# Design review: an antibody Fv against an Ssl1-like domain

The binder covered a surface of a eumetazoan Ssl1-like domain-containing protein where an acidic helix and a more basic helix lay beside two loops and a short strand. All structures and binding outcomes here were predicted by computer, and none was measured.

Target sequence: GIPLKRLYDFNRVFEHHGQVRLGMMRHLYVVVDGSRTMEDQDLKPNRLTCTLKLLEYFVEEYFDQNPISQIGIIVTKSKRAEKLTELSGNPRKHIASLKKAVDMTCHGEPSLYNSLSIAMQTLKLVFYIYYL

Starting design: VH: QVQLQESGPGLVQPSQSLSITCTVSGFSLTLALIHWVRQSPGKGLEWLGVIDDDDDKEYNAAFISRLSISKDNSKSQVFFKMNSLQTNDTAIYFCVRAPSGGRELDYWGQGTLVTVSA VL: DVLMTQTPLSLPVSLGDQASISCRSSQTLSLFGGHDYIEWYLQKPGQSPKLLIYKASNRASGVPDRFSGSGSGTDFTLKISRVEAADLGVYYCFQNDADSLTFGGGTKLEIK

The two are predicted to dock like this:
Amino acid sequence: GIPLKRLYDFNRVFEHHGQVRLGMMRHLYVVVDGSRTMEDQDLKPNRLTCTLKLLEYFVEEYFDQNPISQIGIIVTKSKRAEKLTELSGNPRKHIASLKKAVDMTCHGEPSLYNSLSIAMQTLKLVFYIYYL
Amino acid sequence: QVQLQESGPGLVQPSQSLSITCTVSGFSLTLALIHWVRQSPGKGLEWLGVIDDDDDKEYNAAFISRLSISKDNSKSQVFFKMNSLQTNDTAIYFCVRAPSGGRELDYWGQGTLVTVSA
Amino acid sequence: DVLMTQTPLSLPVSLGDQASISCRSSQTLSLFGGHDYIEWYLQKPGQSPKLLIYKASNRASGVPDRFSGSGSGTDFTLKISRVEAADLGVYYCFQNDADSLTFGGGTKLEIK
């Protein structure tokens, strides 16, 4: 996964460059790395579980600060990407899916290309992608 | 002006099905979640289920075997169906809005009384 | 299932008094994300419930500042600093988190 500092810097660049009000930046896709290396236990209990728990916190805070917005969650592994959740403003659905996702099997390699392809098929204006 | 209005049958016989239509105005069902809540003398307020902005549904576990929620975004209508009613299902049934991105139940319909009696 | 217990069941007051209503959950609410997702509603006779407080302490639009919510964990309180006739009715707390959607039993605020 990408360190929180790098994720923060990426988000700041997008917000600063666009200078778009929160109501205009309503769509956010988050891409979660579910590849084999996410089984590594240099973060406890492993990288994936740690990432998913941090993402639960992030999702709650994002909606608290951006109540008229939508998040979609994408998982990438085995050189593929799939939506874990659809783009939606239902906070409880995303949190529930992330809690269930701690049981997923890490496998293969990530595909940023396929993750971006899914995100771009849905978004036509302004979006943010967080790679974790 | 945000408004929600329930339309139901009033009287239902035991073992029959209940159908209630919630008609909304002043907002889009694609930017809101619609919850169903009932109120009865014996059990007070009970949360029954929700349909979200993306047509996903969640039901109270006690009702999941007999409850179905659906909607038609273009008609601004949400449909509530509950099977196998018994007398203890007598209640006022509400449709209730939560804004997209939020959780609070910010606008409630007037409610419709459903009486289950032989 | 989480049980939400409200006390008292009935709270007689004189107009102008302060009122305090308690809500306790049977287990620690999901605080993942750092917020207590507790809402308070007022239902006046013959009317639907109306939202007063969300996220434990935030007043909904149009709600006077004499209403305040507080608390954390399992214990939450709604206070009304100067009760007016328009405040009479039944108050409900409601847990609204990822694991539970549960109403309290209600507290009737009424004139002595």
């Amino acid at each position: 996964g990408i360190p929180l500092k790098r994720l923060y810097d990426f988000n700041r660049v997008f917000e600063h460059h666009g200078q778009v009000r929160l109501g205009m930046m309503r769509h956010l896709y988050v891409v979660v790395d579910g590849s084999r290396t996410m089984e590594d236990q240099d973060l406890k209990p492993n990288r994936l579980t740690c990432t998913l728990k941090l993402l639960e916190y992030f999702v709650e805070e994002y909606f608290d600060q951006n109540p008229i917005s939508q998040i979609g969650i994408i998982v990438t592994k085995s050189k593929r990407a799939e939506k874990l959740t659809e783009l939606s403003g239902n906070p409880r659905k995303h949190i529930a899916s992330l809690k269930k996702a701690v049981d997923m099997t890490c496998h293969g390699e990530p595909s940023l290309y396929n993750s971006l392809s899914i995100a771009m098929q849905t978004l036509k204006l302004v979006f943010y992608i967080y790679y974790l | 002006q945000v408004q929600l209005q329930e339309s139901g049958p009033g009287l239902v016989q035991p073992s029959q099905s209940l159908s209630i239509t919630c008609t909304v105005s002043g907002f889009s069902l694609t930017l809101a979640l619609i919850h169903w809540v009932r109120q009865s003398p014996g059990k007070g307020l009970e949360w029954l289920g929700v349909i979200d902005d993306d047509d996903d549904k969640e039901y109270n576990a006690a009702f999941i075997s007999r409850l179905s929620i659906s909607k038609d975004n273009s008609k601004s209508q949400v449909f509530f169906k509950m099977n196998s009613l018994q007398t203890n299902d007598t209640a006022i049934y509400f449709c209730v809005r939560a804004p997209s991105g939020g959780r609070e139940l910010d606008y409630w319909g007037q409610g419709t009384l459903v009486t289950v009696s032989a | 299932d989480v049980l939400m217990t409200q006390t008292p069941l009935s709270l007689p007051v004189s107009l102008g008094d302060q009122a305090s209503i308690s809500c306790r959950s049977s287990q620690t609410l999901s605080l993942f994300g750092g917020h207590d997702y507790i809402e308070w509603y007022l239902q006046k006779p013959g009317q639907s419930p109306k939202l007063l407080i969300y996220k434990a302490s935030n007043r909904a639009s149009g709600v006077p500042d004499r209403f305040s919510g507080s608390g954390s964990g399992t214990d939450f309180t709604l206070k009304i600093s100067r009760v007016e006739a328009a405040d009479l009715g039944v108050y409900y707390c409601f847990q609204n988190d990822a694991d539970s959607l549960t109403f309290g039993g209600g507290t009737k605020l009424e004139i002595k």

Numbering runs sequentially along each chain. Binder residues are marked heavy or light, and the others belong to the target.

## Heavy Leu33Phe, light Gly33Ala and Ala98Ser

This variant put phenylalanine in place of heavy Leu33, alanine in place of light Gly33 and serine in place of light Ala98. The old residues had packed against Asn90, grazed Tyr57 and Glu61, and rested on Ile95, respectively. The combination was predicted to reduce affinity sharply. No reliable binding pose emerged, and no single swap could be blamed.

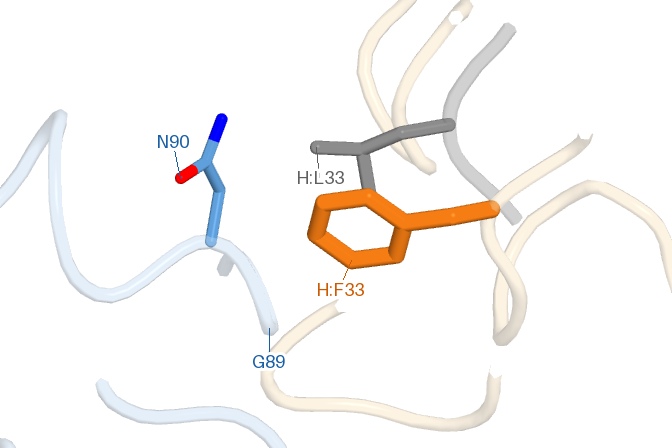
Heavy Leu33Phe beside Gly89 and Asn90, with the old side chain gray, the new one orange and target residues blue. Only one of the repeated predictions is pictured each time, with dashes for its possible hydrogen bonds; only those that persist from model to model count as bonds in the text.

## Heavy Ser100Leu and light Ala98Gly

Leucine went in place of heavy Ser100, which lay in CDR-H3 and brushed Pro67 through Gln70 and Gly89. Glycine in place of light Ala98 removed the methyl group beside Ile95. Once both were introduced, the Fv became a far weaker predicted binder. Its placement was uncertain, and either crowding by leucine or lost packing on Ile95 might have been responsible.

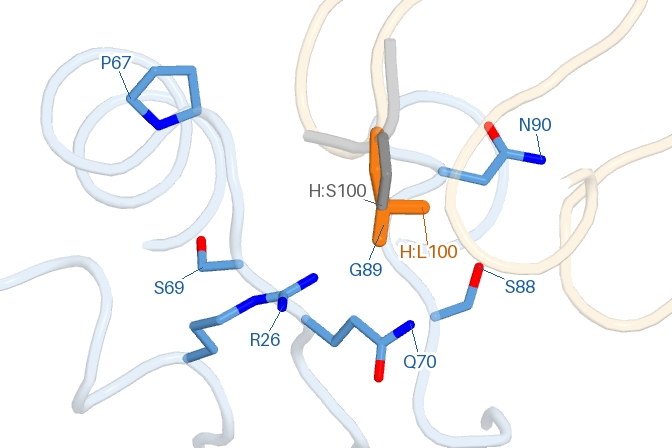
Heavy Ser100Leu overlaid on the earlier pose, near Pro67, Ser69, Gln70 and Gly89.

## Heavy Asp56Leu and Gly101Asn, light Lys55Tyr

Leucine in place of heavy Asp56 and tyrosine in place of light Lys55 removed the charges that paired with Lys93 and Asp64, respectively. Asparagine went in place of heavy Gly101, which made a backbone-to-backbone hydrogen bond with Gly89. Under these swaps, predicted affinity fell steeply. The complex had no dependable pose, and the three effects could not be separated.

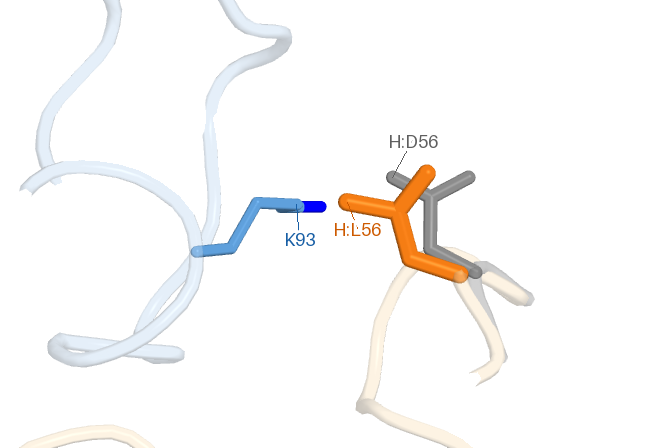
Heavy Asp56Leu overlaid on the earlier pose, beside Lys93.

## Heavy Leu31Tyr, Asp56Tyr and Gly101Leu

Tyrosine went in place of both heavy Leu31, which had no steady contact, and heavy Asp56, the partner of Lys93. Leucine went in place of heavy Gly101, against Gly89. The predicted outcome was a large loss of affinity. No convincing pose remained, possibly because leucine intruded where the backbones met.

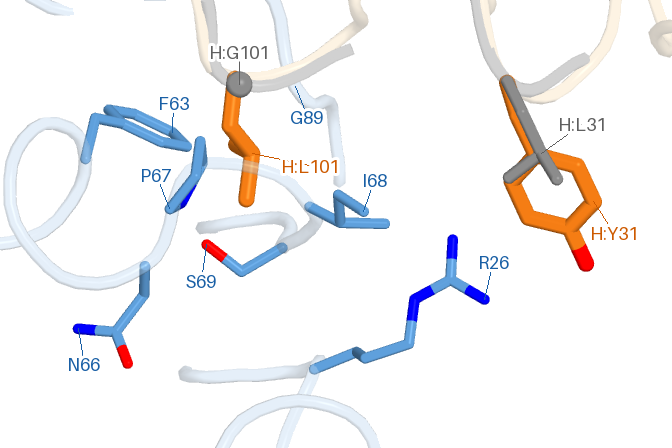
Heavy Gly101Leu and Leu31Tyr overlaid on the earlier pose, near Arg26, Phe63, Pro67 and Gly89.

## Heavy Asp52His

Histidine went in place of heavy Asp52, a CDR-H2 residue that packed against and hydrogen-bonded to Asn90 and formed a salt bridge with Lys93. Predicted affinity afterward stood far below that of the best design so far. The Fv had no settled position. The bulkier ring, lacking a negative charge, probably could not reproduce aspartate's fit between those residues.

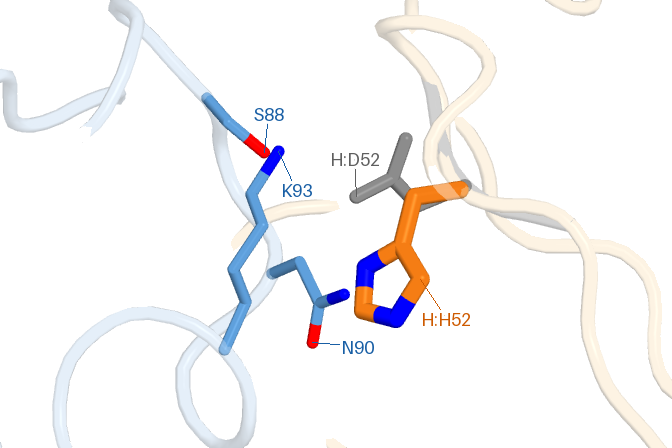
Heavy Asp52His overlaid on the earlier pose, beside Ser88, Asn90 and Lys93.

## Heavy Gly101Ser

The only swap here was serine in place of heavy Gly101, the backbone partner of Gly89. In predicted binding, the variant badly underperformed the best design so far, and its pose was unreliable. Even a small side chain was therefore costly. The close approach to Gly89 probably required glycine's lack of bulk or its unusual backbone freedom.

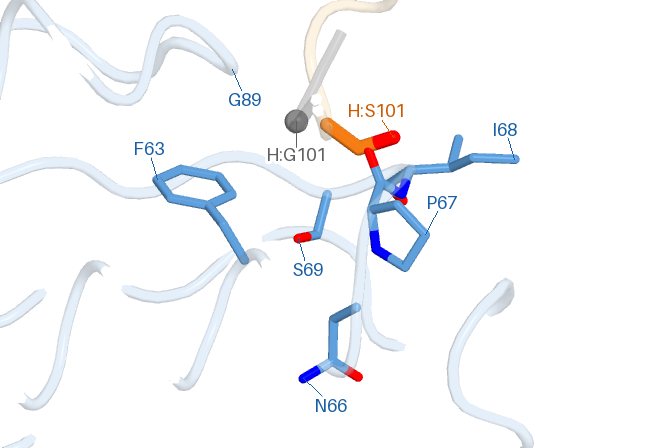
Heavy Gly101Ser overlaid on the earlier pose, near Phe63, Pro67 and Gly89.

## Heavy Thr30His, Asp54Ser and Gly101Leu

Histidine went in place of heavy Thr30, which skimmed Gln70, and serine in place of heavy Asp54, which packed against Glu86 and paired with Lys93. Leucine went in place of heavy Gly101, opposite Gly89. The set was predicted to be strongly affinity-reducing, with no trustworthy pose. Losing the glycine may have been enough to explain this.

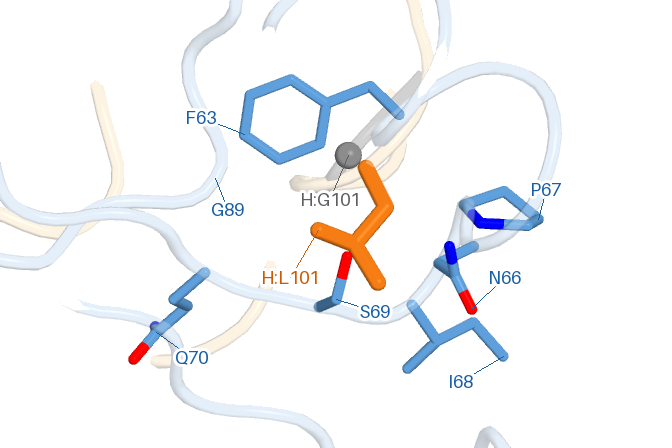
Heavy Gly101Leu overlaid on the earlier pose, near Phe63, Pro67, Gln70 and Gly89.

## Heavy Gly102Arg

Arginine went in place of heavy Gly102, which had only fleeting contact with Gly89 and Pro91. With it, the Fv became a much tighter predicted binder, and the swap was carried forward. The arginine packed against Pro67, while neighboring heavy Arg103 gained packing on Arg92. The long side chain probably helped by covering surface that glycine could not reach, since it formed no salt bridge.

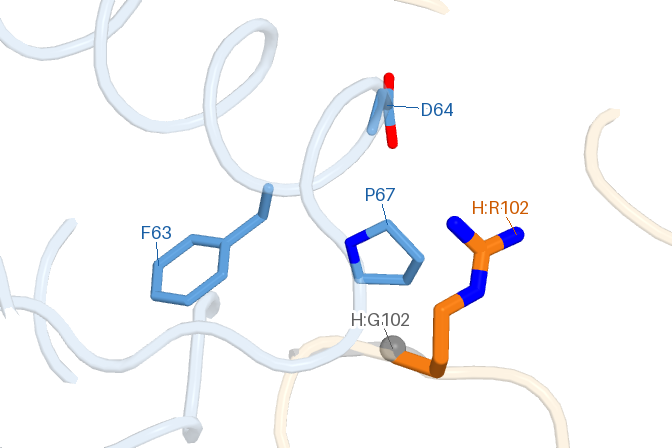
Heavy Gly102Arg beside Phe63, Asp64 and Pro67.

## Heavy Asp56Tyr and light Tyr37Arg

Tyrosine went in place of heavy Asp56, which packed and paired with Lys93. Arginine went in place of light Tyr37, a CDR-L1 residue hydrogen-bonded to Glu60 and Asp64. Under these swaps, predicted affinity went up, and both were kept.

Light Arg37 formed salt bridges with both acids, and light His35 gained packing on Tyr57, Glu60 and Glu61. Heavy Tyr56 still lay against Lys93, but that lysine lost its salt bridges to heavy positions 54 and 56. Better charge matching along the acidic helix may have outweighed those losses, although neither swap was tested alone.

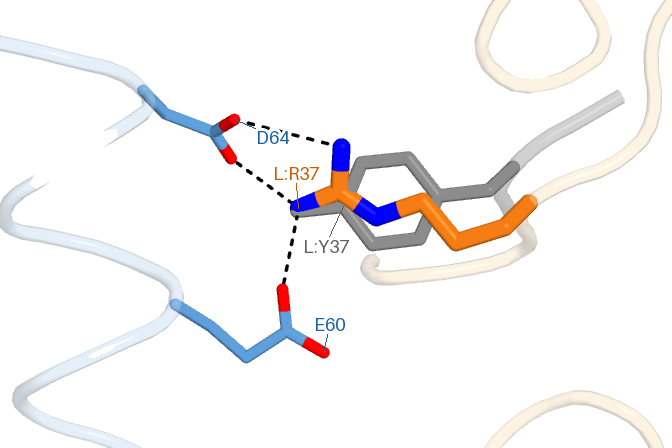
Light Tyr37Arg beside Glu60 and Asp64.

## Heavy Asp52Glu, Asp53Thr and Arg103Asn

Glutamate went in place of heavy Asp52, which held Asn90 and Lys93, and threonine in place of heavy Asp53, which hydrogen-bonded to Ser88 and the Gly89 backbone. Asparagine went in place of heavy Arg103, which paired with Glu60 and packed on Arg92. The prediction was a severe loss of affinity. No credible pose was found, perhaps because several polar anchors changed together.

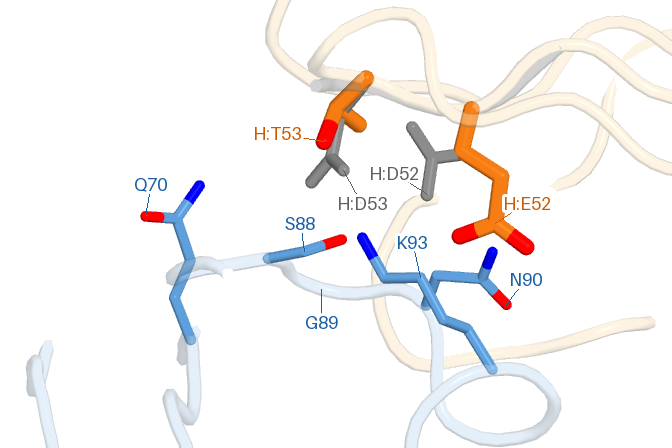
Heavy Asp52Glu and Asp53Thr overlaid on the earlier pose, near Ser88, Gly89, Asn90 and Lys93.

## Heavy Ser100Pro and light Asp99Leu

Proline went in place of heavy Ser100, which lightly touched Pro67 and Gly89, and leucine in place of light Asp99, which packed on Lys99. Predicted affinity ended up below that of the best design so far. Proline packed against Gly89, leucine stayed on Lys99, and heavy Asp54 regained its salt bridge with Lys93. These contacts did not explain the decline, though proline may have strained CDR-H3.

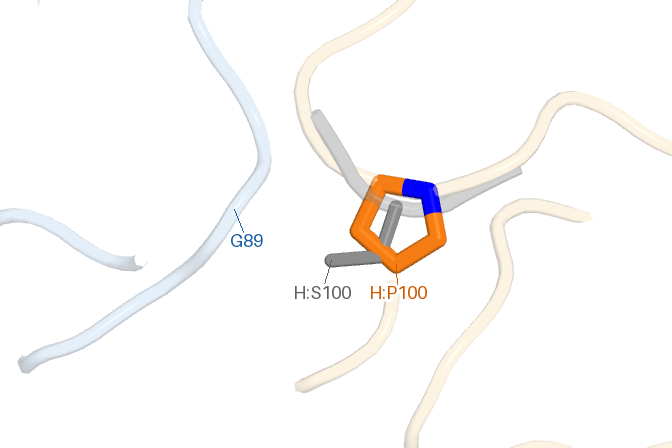
Heavy Ser100Pro beside Gly89.

## Heavy Tyr56Phe and Ser100Lys

Phenylalanine went in place of heavy Tyr56, which lay against Lys93, and lysine in place of heavy Ser100, at the edge of Pro67 and Gly89. The variant's predicted binding fell far short of the best design so far, and no firm pose emerged. Confining a charged lysine may have been costly, but the missing tyrosine hydroxyl could not be excluded as a cause.

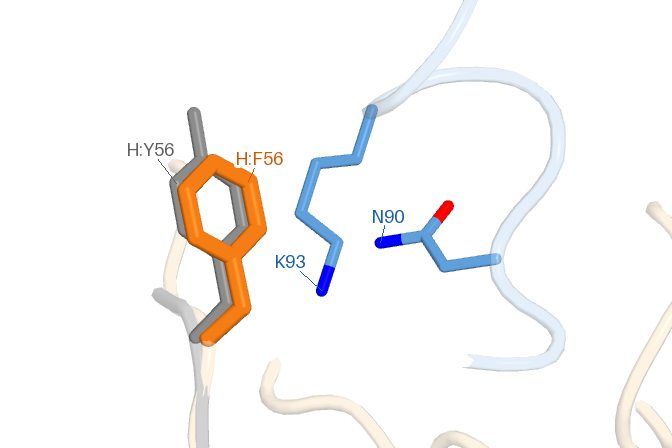
Heavy Tyr56Phe overlaid on the earlier pose, beside Asn90 and Lys93.

## Heavy Leu31Asn and Ser100Pro, light Asp99Leu

Asparagine went in place of heavy Leu31, which now grazed Met25. It came with proline in place of heavy Ser100, near Pro67 and Gly89, and leucine in place of light Asp99, on Lys99. The trio was predicted to lower affinity greatly.

Asparagine made no lasting contact, proline only brushed Pro67 and Gly89, and leucine remained on Lys99. Heavy Asp53 also stopped packing on Ser88. The decline was larger than with the proline and leucine pair alone, suggesting that heavy Leu31 mattered despite its light contact.

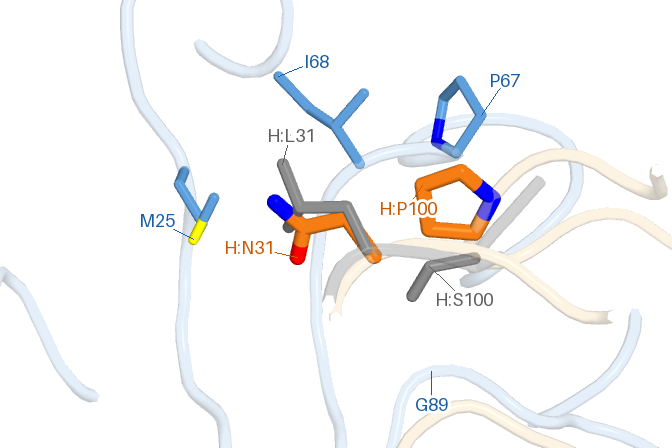
Heavy Ser100Pro and Leu31Asn near Met25, Pro67, Ile68 and Gly89.

## Heavy Asp54Asn and Ser100His, light Asp99Leu

Asparagine went in place of heavy Asp54, by now only loosely touching Glu86 through Ser88 and Lys93. Histidine went in place of heavy Ser100, beside Pro67 and Gly89, and leucine in place of light Asp99, against Lys99. Once these were introduced, the Fv became a tighter predicted binder, and all three were kept.

Histidine packed against Met25, Ile68, Ser69 and Gly89 and hydrogen-bonded to the Pro67 backbone. Leucine touched Ala96 as well as Lys99, while asparagine stayed peripheral. Heavy Asp53 gained packing on Gly89 but lost its hydrogen bond to Ser88, and heavy Asp52 lost its salt bridge with Lys93. A flat ring able to both pack and hydrogen-bond plausibly suited this site, though histidine's contribution was not isolated.

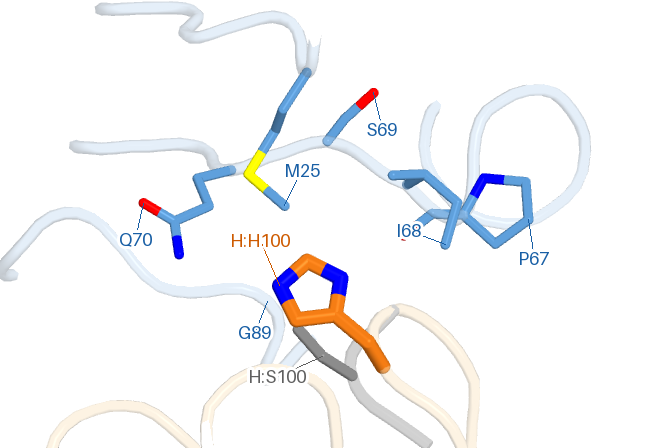
Heavy Ser100His among Met25, Pro67, Ile68, Ser69, Gln70 and Gly89.

## Heavy Asp52Glu, Tyr56Arg and Gly101Asp

Glutamate went in place of heavy Asp52, arginine in place of heavy Tyr56 and aspartate in place of heavy Gly101. The old residues had engaged Asn90, Lys93 and the Gly89 backbone, respectively. Under these swaps, predicted affinity dropped sharply, leaving no reliable pose. Losing the glycine was again a likely cause, and arginine may also have been repelled by Lys93.

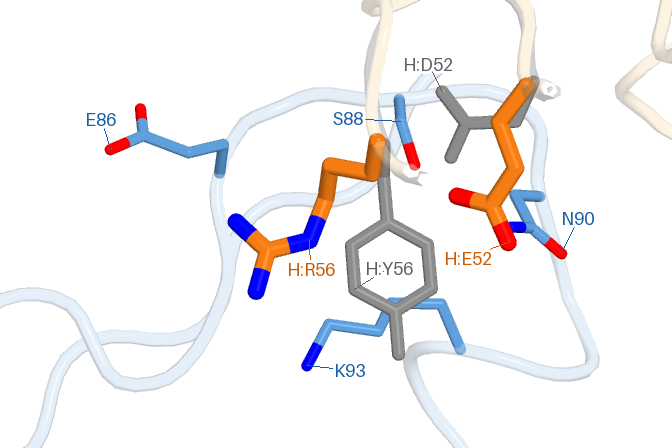
Heavy Tyr56Arg and Asp52Glu overlaid on the earlier pose, near Glu86, Ser88, Asn90 and Lys93.

## The final design and what this target wants

The best design overall carried heavy Asn54, Tyr56, His100 and Arg102 with light Arg37 and Leu99. It had a confidently modelled interface and was predicted to bind far better than the start.

Final design: VH: QVQLQESGPGLVQPSQSLSITCTVSGFSLTLALIHWVRQSPGKGLEWLGVIDDNDYKEYNAAFISRLSISKDNSKSQVFFKMNSLQTNDTAIYFCVRAPHGRRELDYWGQGTLVTVSA VL: DVLMTQTPLSLPVSLGDQASISCRSSQTLSLFGGHDRIEWYLQKPGQSPKLLIYKASNRASGVPDRFSGSGSGTDFTLKISRVEAADLGVYYCFQNDALSLTFGGGTKLEIK

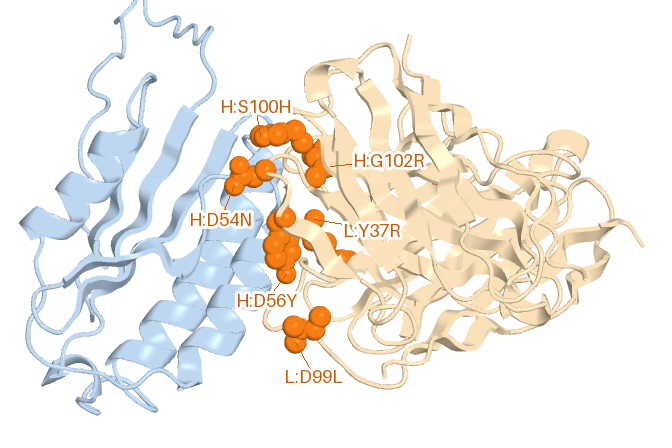
The final complex, with the target pale blue, the binder pale orange and the changed side chains as orange spheres.

The predictions favored positive side chains facing Glu60 and Asp64, supplied by light Arg37, light Lys55 and heavy Arg103, with light Phe32 and His35 packing on Tyr57. On the other helix, the favored design paired heavy Glu58 with Arg92 and packed heavy Tyr56 on Lys93, light Ala98 on Ile95, and light Leu99 on Ala96 and Lys99. Salt bridges to Lys93 appeared dispensable.

Along the loops, the predictions favored short aspartates at heavy 52 and 53 for hydrogen bonds to Asn90, Gly89 and Gln70. In CDR-H3 they favored glycine at heavy 101, flanked by a hydrogen-bonding ring at 100 and a long arginine at 102, both reaching Pro67.

The clearest things to avoid were a side chain at heavy 101 and histidine at heavy 52. Glutamate at heavy 52, asparagine at heavy 31, and leucine, lysine or proline at heavy 100 also appeared only in variants predicted to be weaker, though always alongside other swaps.